Student: Which surface does this minibinder cover? The target is an ABM domain-containing protein from Agaricales.

Target sequence: MGGFEDVPAQTKSGRVITVATLKINPGKEAYFEELITTTKNHALSDKEPGTFTYRTTRVLDKNGKPTGEYIIFEEYAGKAGFQEHAAQPPLQAIMAEKDVIASINLEFADEF

Starting binder: MSEAEIARVRELVLLFIAGEASQAEFEELGRYYDDYPLLVEFLFAAYAPEEGESPYEQFLEARRRAQQ

Predicted starting complex, target first:
Amino acid sequence: MGGFEDVPAQTKSGRVITVATLKINPGKEAYFEELITTTKNHALSDKEPGTFTYRTTRVLDKNGKPTGEYIIFEEYAGKAGFQEHAAQPPLQAIMAEKDVIASINLEFADEF
Amino acid sequence: MSEAEIARVRELVLLFIAGEASQAEFEELGRYYDDYPLLVEFLFAAYAPEEGESPYEQFLEARRRAQQ
Repeated sequence: MGGFEDVPAQTKSGRVITVATLKINPGKEAYFEELITTTKNHALSDKEPGTFTYRTTRVLDKNGKPTGEYIIFEEYAGKAGFQEHAAQPPLQAIMAEKDVIASINLEFADEF
Repeated sequence: MSEAEIARVRELVLLFIAGEASQAEFEELGRYYDDYPLLVEFLFAAYAPEEGESPYEQFLEARRRAQQ
């Protein structure tokens, strides 16, 4: 069940924060990290002025070891900033991968 | 999937959102959805109008009705 369309149109802060939690199919983690790093570099470039934050993180277990899950912390200039980011080829290419992402969960937040 | 194929799926999504997809184009998009559901959902979100009904949910409903 995707939630990409549920990005809030407005927030009190004027920015929308997304927290994307991804489970990656076993054995595909390094490939995913390559793809999402390309996306991160583009998102933080001058080409995406509506993206303020794009932090790629690995989820760790209690022993500090990666679990194969990822959390991406994102911050955009409203829904329009998110949609500009969503239109970028590197991100669409990730979404077109058939056997890399097992699931995505999105949460949206407004900073106070 | 190739960059050209992604561009085709994007075109089909845009046609559906605009209400301009032919029956053949709707069926083609449905076949892409069967194989690449994440991409199709994501593209609908990327180009959805800022407000109004969800075009992705409209697409899913149209598919459901076509299968009856």

Tutor: It covers a mostly helical patch, with the binder's third helix lying across the target's Phe4, Ala86, Leu91, Gln92 and Met95. The target's charged Glu5, Asp6 and Lys98 sit nearby. All structures and outcomes here are computed, and none is measured.

Student: What happens with aspartate in place of the binder's Ser54, in a loop?

Tutor: It is predicted to be tolerated, with no real change. Serine's hydrogen bond to the target's Glu5 becomes simple contact, and the binder's Glu41 ends up near that same negative charge. The bond seems dispensable, and the starting design remains the current lead.

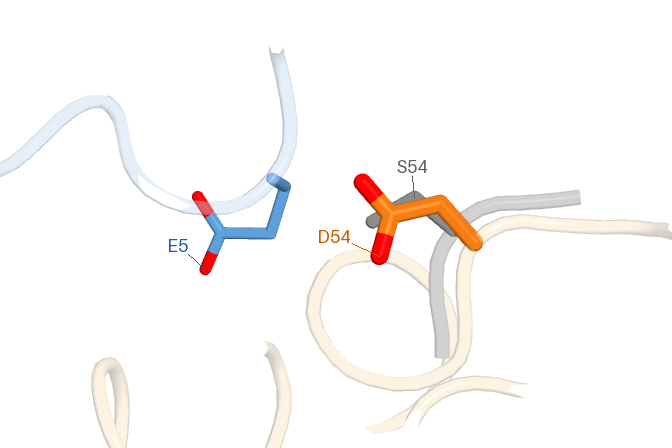
Aspartate in place of Ser54 beside the target's Glu5, with old side chains gray, new ones orange and target residues blue. Each close-up shows one of several predicted models, with close polar atoms joined by dashes; some don't hold up in repeat predictions, and the text doesn't count them.

Student: And alanine in place of Glu57, in the fourth helix?

Tutor: This candidate ranks about level, so it is not kept. The glutamate has no lasting contact with the target, and alanine only grazes the target's Glu5.

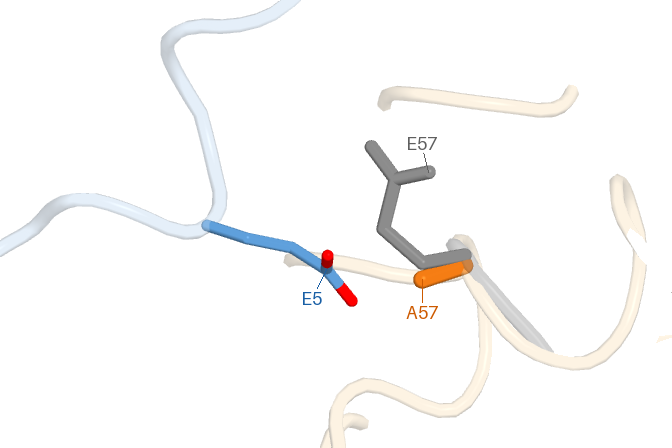
Alanine in place of Glu57, with the target's Glu5.

Student: What about alanine in place of Tyr36, proline in place of Glu50 and arginine in place of Glu57 together?

Tutor: That is predicted to improve binding, and it becomes the current lead. Arg57 forms salt bridges with the target's Glu5 and Asp6. Loop residue 36 gives up its contacts with the target's Ala96 and Lys98, while the binder's Asp35 now pairs with that lysine. Pro50, also in a loop, brushes the target's Ala9 and Lys79. The charge pairing is a plausible cause, but no swap can take the credit alone.

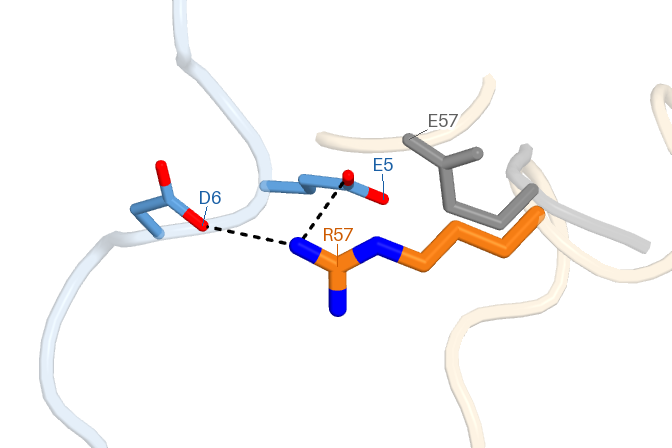
Arginine in place of Glu57, with the target's Glu5 and Asp6.

Student: In the third helix, how about lysine in place of Leu39, aspartate in place of Glu41 and arginine in place of Ala45?

Tutor: The combination is predicted to be severely damaging. In the current lead, Leu39 rests on the target's Met95 and Ala96, while Glu41 and Ala45 flank its Phe4. The candidate has no reliable bound position, so new contacts cannot be read. Adding charges over this oily surface may be the trouble.

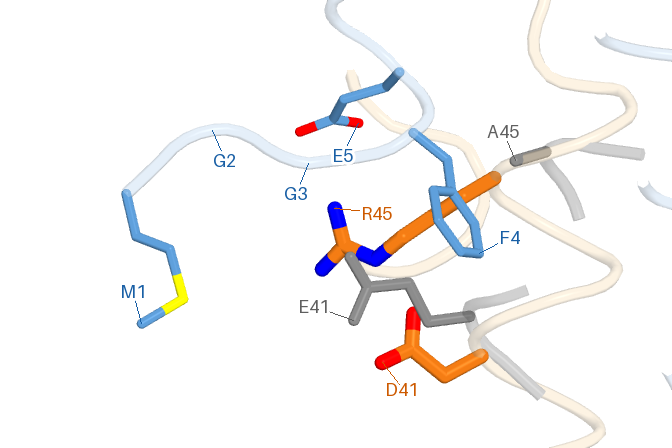
Arginine in place of Ala45 and aspartate in place of Glu41, with the target's Met1 through Glu5.

Student: Further along that helix, valine in place of Ala46?

Tutor: It ranks far lower. Valine still meets the target's Ala86, but the binder loses hydrogen bonds to the target's Gly3 and Gln83, and its Tyr47 leaves the target's Ala87. The branched side chain probably takes more room than this close approach allows.

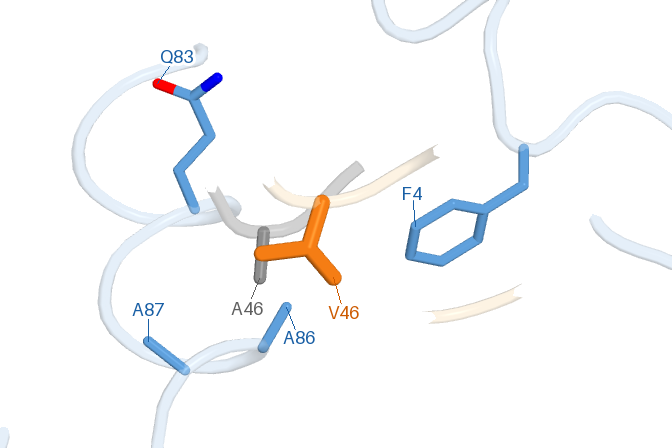
Valine in place of Ala46, with the target's Phe4, Gln83, Ala86 and Ala87.

Student: In the first helix, leucine in place of Arg10?

Tutor: That is predicted to impair binding. Arginine hydrogen-bonds to the target's Gln92, whereas leucine settles against its Ala87. The binder shifts, bringing its first helix onto the target's Pro89 and losing the bond from its Ala45 backbone to the target's Gln83.

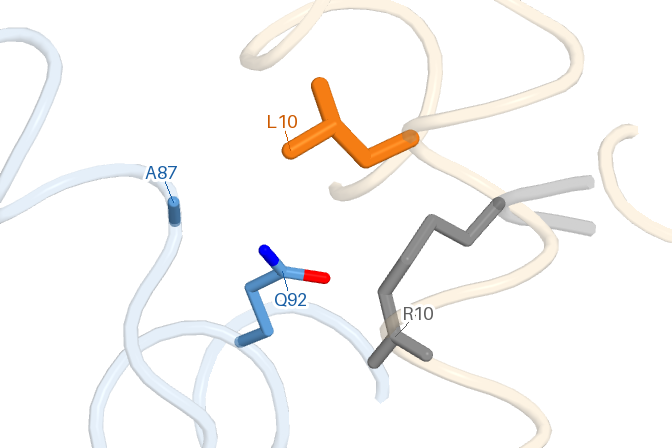
Leucine in place of Arg10, with the target's Ala87 and Gln92.

Student: How does tryptophan in place of Tyr56, in the fourth helix, fare?

Tutor: The swap is predicted to be tolerated, without a gain, and is left behind. The larger ring turns a glancing touch on the target's Glu5 into fuller contact, which apparently adds little on this charged residue.

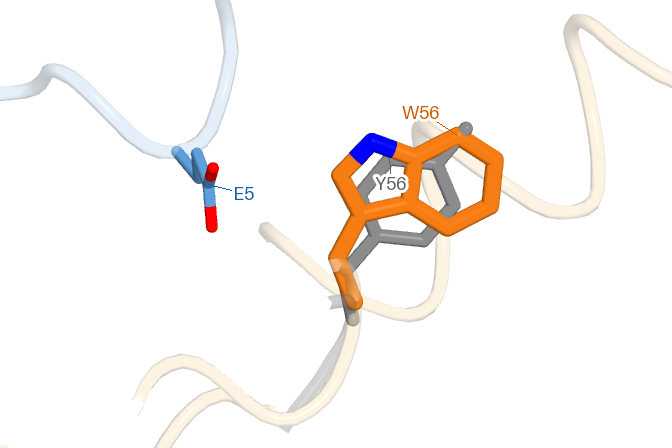
Tryptophan in place of Tyr56, with the target's Glu5.

Student: Now asparagine in place of Arg10, lysine in place of Glu41 and valine in place of Phe42?

Tutor: This candidate ranks much lower, and its placement on the target is uncertain. In the current lead, Arg10 and Glu41 supply hydrogen bonds, and Phe42 nestles among the target's Phe4, Ala86, Leu91, Gln92 and Met95. Valine may be too short for that site, though the other swaps could matter as much.

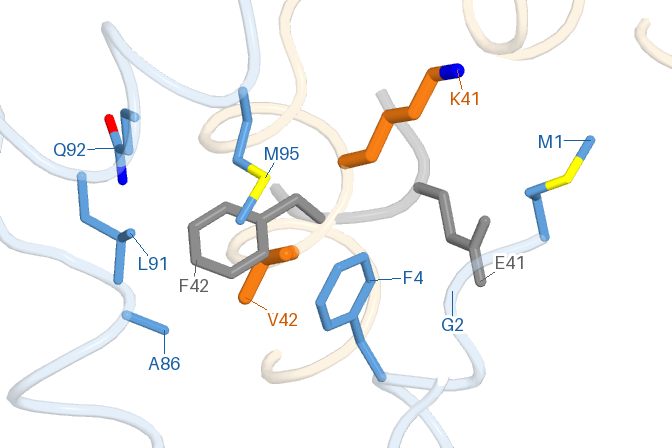
Valine in place of Phe42 and lysine in place of Glu41, overlaid on the earlier design's pose, with target residues including Phe4, Leu91 and Met95.

Student: And alanine in place of Arg10?

Tutor: It is predicted to be damaging. The hydrogen bond to the target's Gln92 disappears, and alanine makes no steady contact in return, presumably because it cannot reach.

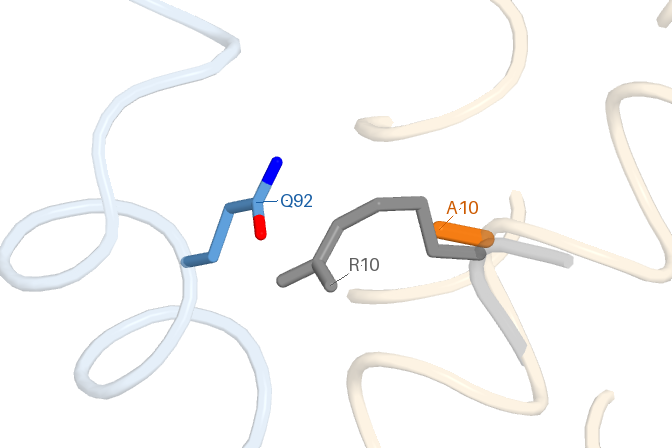
Alanine in place of Arg10, with the target's Gln92.

Student: What does phenylalanine in place of Ala46 do?

Tutor: It is predicted to impair binding greatly. The ring lies against the target's Gln83 and Ala87 instead of Ala86. The binder's Leu38 and Leu43 lose hold of the target's Phe4 and Gln92, respectively. Together with valine, this suggests that position 46 needs to stay small.

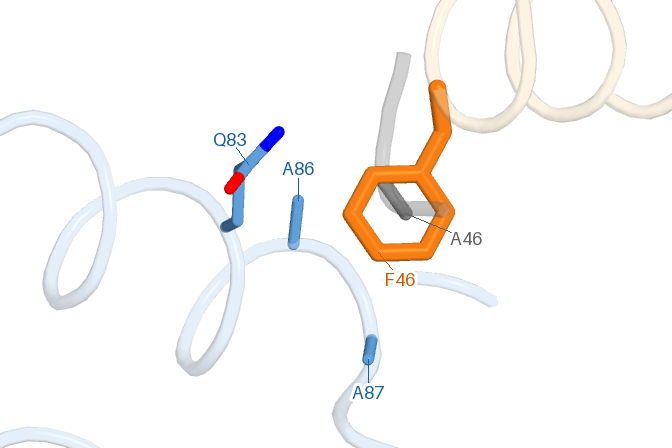
Phenylalanine in place of Ala46, with the target's Gln83, Ala86 and Ala87.

Student: Suppose we have tyrosine in place of Leu39, glutamine in place of Glu41 and leucine in place of Ala45?

Tutor: The set ranks far below the current lead. Tyr39 gains a hydrogen bond to the target's Gln92 while the binder's Arg10 loses its own. Gln41 stays beside the target's Phe4 without the bond to Gly3, and Leu45 reaches the target's Phe82. The added contacts evidently do not compensate, but the blame cannot be divided from this candidate.

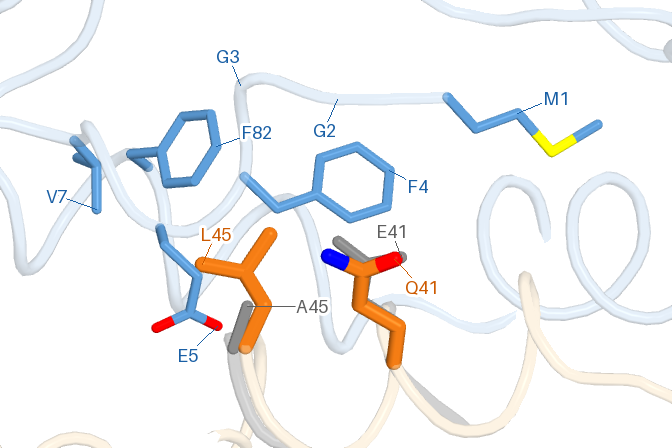
Leucine in place of Ala45 and glutamine in place of Glu41, with target residues including Gly3, Phe4 and Phe82.

Student: What about aspartate in place of Leu39?

Tutor: The prediction is that it is highly damaging. Leucine lies snugly on the target's Met95 and Ala96, which aspartate hardly reaches, and the binder's Leu38 lets go of the target's Ile101. A short, charged side chain is probably a poor match for these nonpolar neighbors.

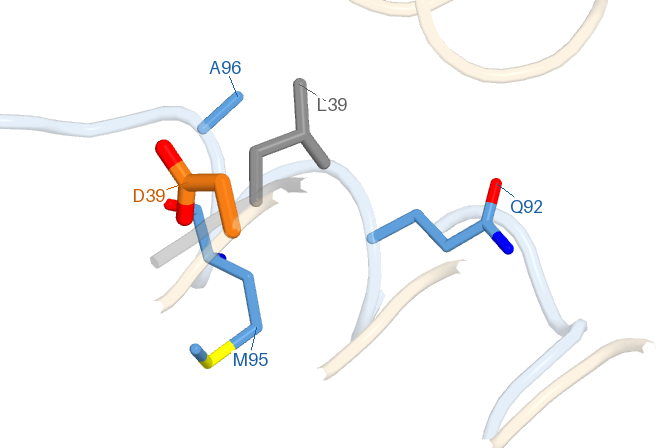
Aspartate in place of Leu39, with the target's Gln92, Met95 and Ala96.

Student: And arginine in place of Leu39?

Tutor: It too ranks far lower. Arginine keeps contact with the target's Met95 and Ala96, yet the binder's Leu38 and Leu43 lose the target's Ile101 and Gln92, respectively. Reach seems insufficient: either charge is likely costly here, where it has no opposite partner.

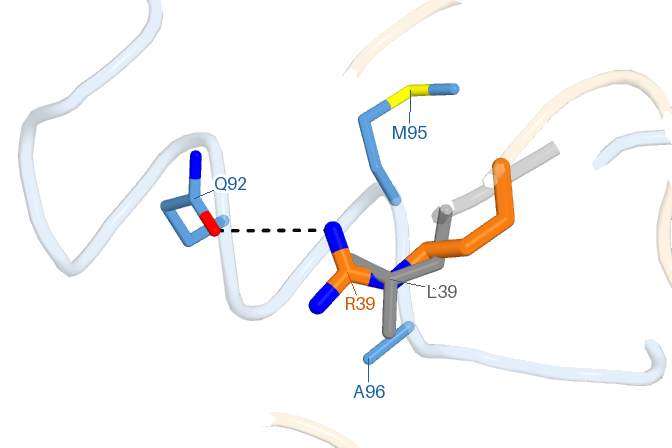
Arginine in place of Leu39, with the target's Gln92, Met95 and Ala96.

Student: How about tyrosine in place of Arg10?

Tutor: It is predicted to be tolerated, ranking about the same, so arginine stays. Tyrosine trades the bond to the target's Gln92 for contact with Ala87, and the binder's Leu39 gains a backbone bond to the target's Met95. Arginine's hydrogen bond is thus replaceable. Leucine also touches Ala87, though, so that contact does not explain the difference between them.

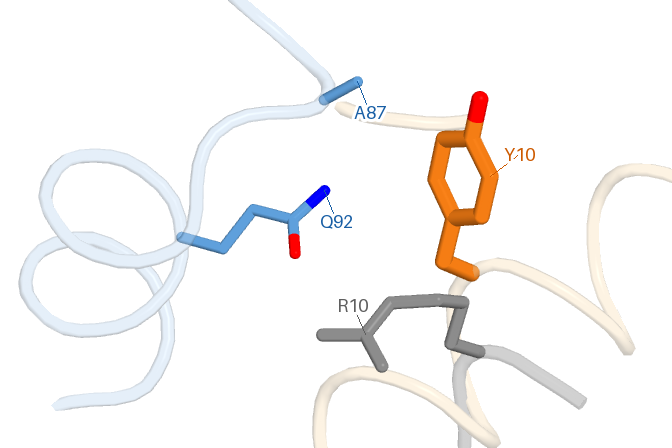
Tyrosine in place of Arg10, with the target's Ala87 and Gln92.

Student: In the loop after the third helix, alanine in place of Pro49?

Tutor: That candidate ranks lower. Both residues merely skim the target's Lys79, so the contacts offer no explanation. Proline's rigidity may help hold the loop in shape.

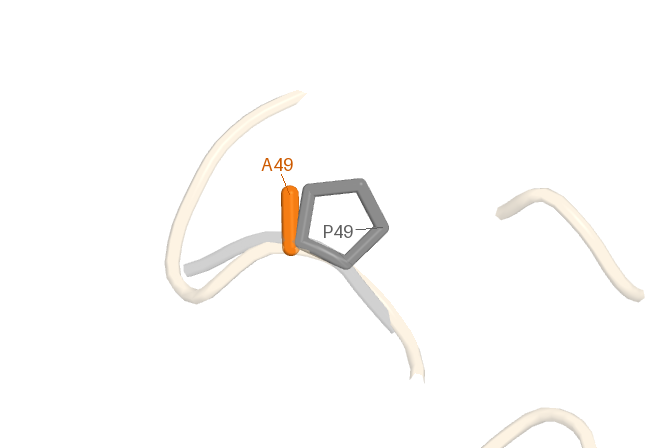
Alanine in place of Pro49, with no target residue near enough to be drawn.

Student: Next, phenylalanine in place of Asp35, isoleucine in place of Glu41 and arginine in place of Ala45?

Tutor: Together they are predicted to impair binding severely. Phe35, in the second helix, touches the target's Lys98 but cannot form the salt bridge. Ile41 loses the bond to the target's Gly3, while Arg45 gains one to its Glu5 backbone. The binder's Phe42 also pulls away from the target's Phe4 and Ala86, which suggests disturbed central packing, although no single swap is isolated.

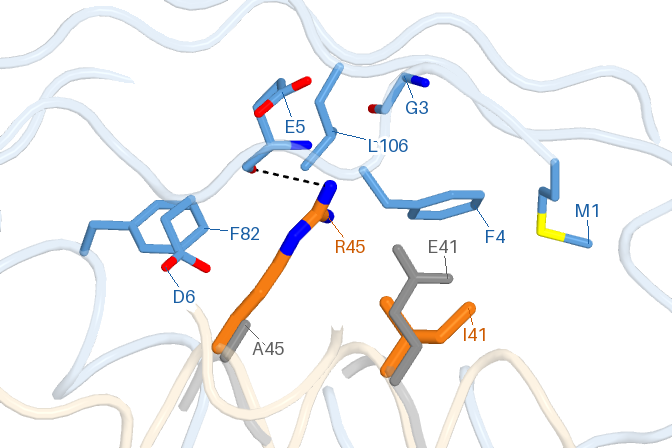
Arginine in place of Ala45 and isoleucine in place of Glu41, with target residues including Gly3, Phe4, Glu5 and Phe82.

Student: What of leucine in place of Arg10, serine in place of Ala45 and tyrosine in place of Pro49?

Tutor: The trio ranks much lower. Leu10 has no stable contact, Ser45 touches the target's Phe4 and Glu5 but lacks the backbone bond to Gln83, and Tyr49 leans on the target's Lys79 and Gln83. Leucine alone costs less, so the other swaps probably add to the loss.

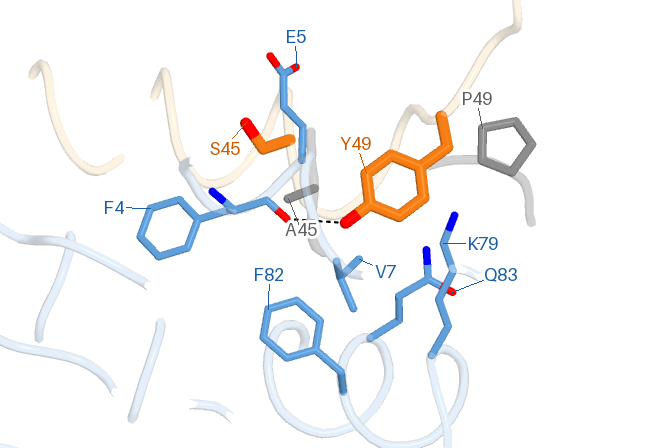
Serine in place of Ala45 and tyrosine in place of Pro49, with target residues including Phe4, Glu5, Lys79 and Gln83.

Student: And tyrosine in place of Leu39 by itself?

Tutor: It is predicted to be damaging, though less so than either charged residue. Tyrosine keeps contact with the target's Met95 and Ala96 and hydrogen-bonds to its Gln92, again as the binder's Arg10 loses that partner. The ring may suit the nonpolar surface while crowding its neighbors.

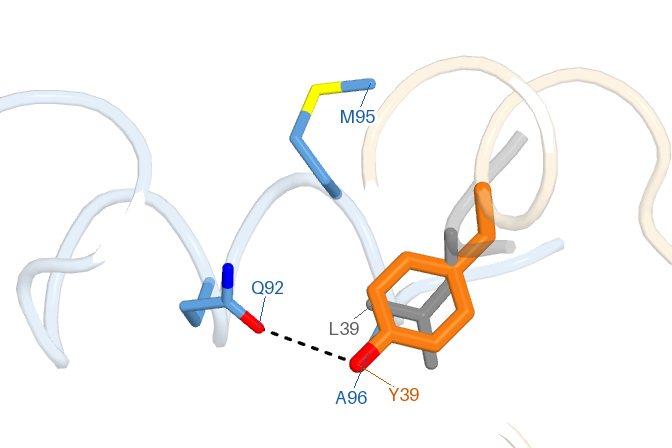
Tyrosine in place of Leu39, with the target's Gln92, Met95 and Ala96.

Student: What happens with leucine in place of Phe42?

Tutor: It is predicted to be advantageous and becomes the current lead. Leucine touches the same target residues: Phe4, Ala86, Leu91, Gln92 and Met95. The binder's Ile6 and Leu39 gain contact with Gln92, and Leu39 forms a backbone bond with Met95, although the binder's Leu38 leaves Phe4. The smaller side chain may let the helix seat better, but similar gains appear in candidates that rank no higher, so this is tentative.

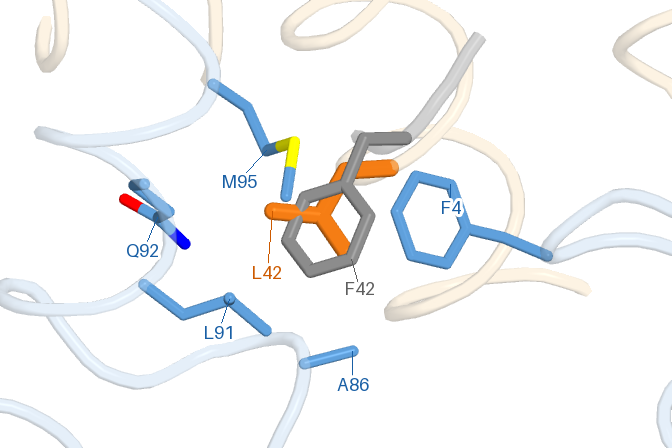
Leucine in place of Phe42, with the target's Phe4, Ala86, Leu91, Gln92 and Met95.

Student: Which design is best overall?

Tutor: That one, which carries alanine in place of Tyr36, leucine in place of Phe42, proline in place of Glu50 and arginine in place of Glu57. It ranks far higher than the start, with a confidently predicted interface.

Final binder: MSEAEIARVRELVLLFIAGEASQAEFEELGRYYDDAPLLVELLFAAYAPPEGESPYRQFLEARRRAQQ

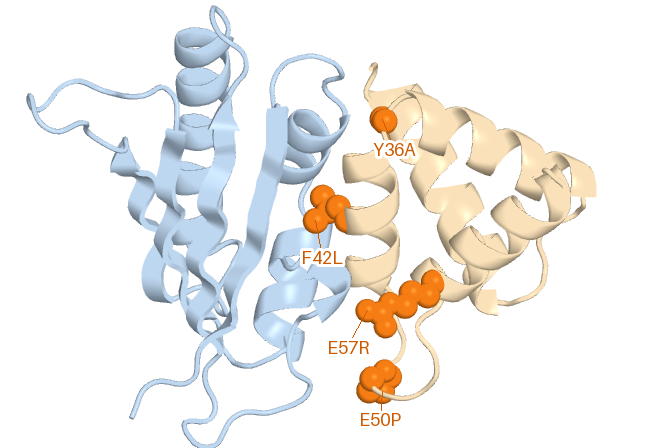
The final complex, with the target pale blue, the binder pale orange and side chains that differ from the start as orange spheres.

Student: So what does this target want from a binder?

Tutor: The predictions favor a close-fitting, nonpolar third helix. That means leucine at binder position 42, between the target's Phe4, Leu91 and Met95, leucine at 39 over its Met95 and Ala96, and small alanine at 46 against its Ala86. Glu41 and Ala45 are worth keeping beside the target's Phe4, although they are only ever swapped in combinations.

Around that center, the predictions favor arginine or tyrosine at binder position 10 and proline at 49. The best design also pairs Arg57 with the target's Glu5 and Asp6, and Asp35 with its Lys98, though those benefits are not isolated. Binder positions 54 and 56 accept the swaps tried. What to avoid is charge or a bulky ring at 39, larger side chains at 46, and alanine or leucine at 10.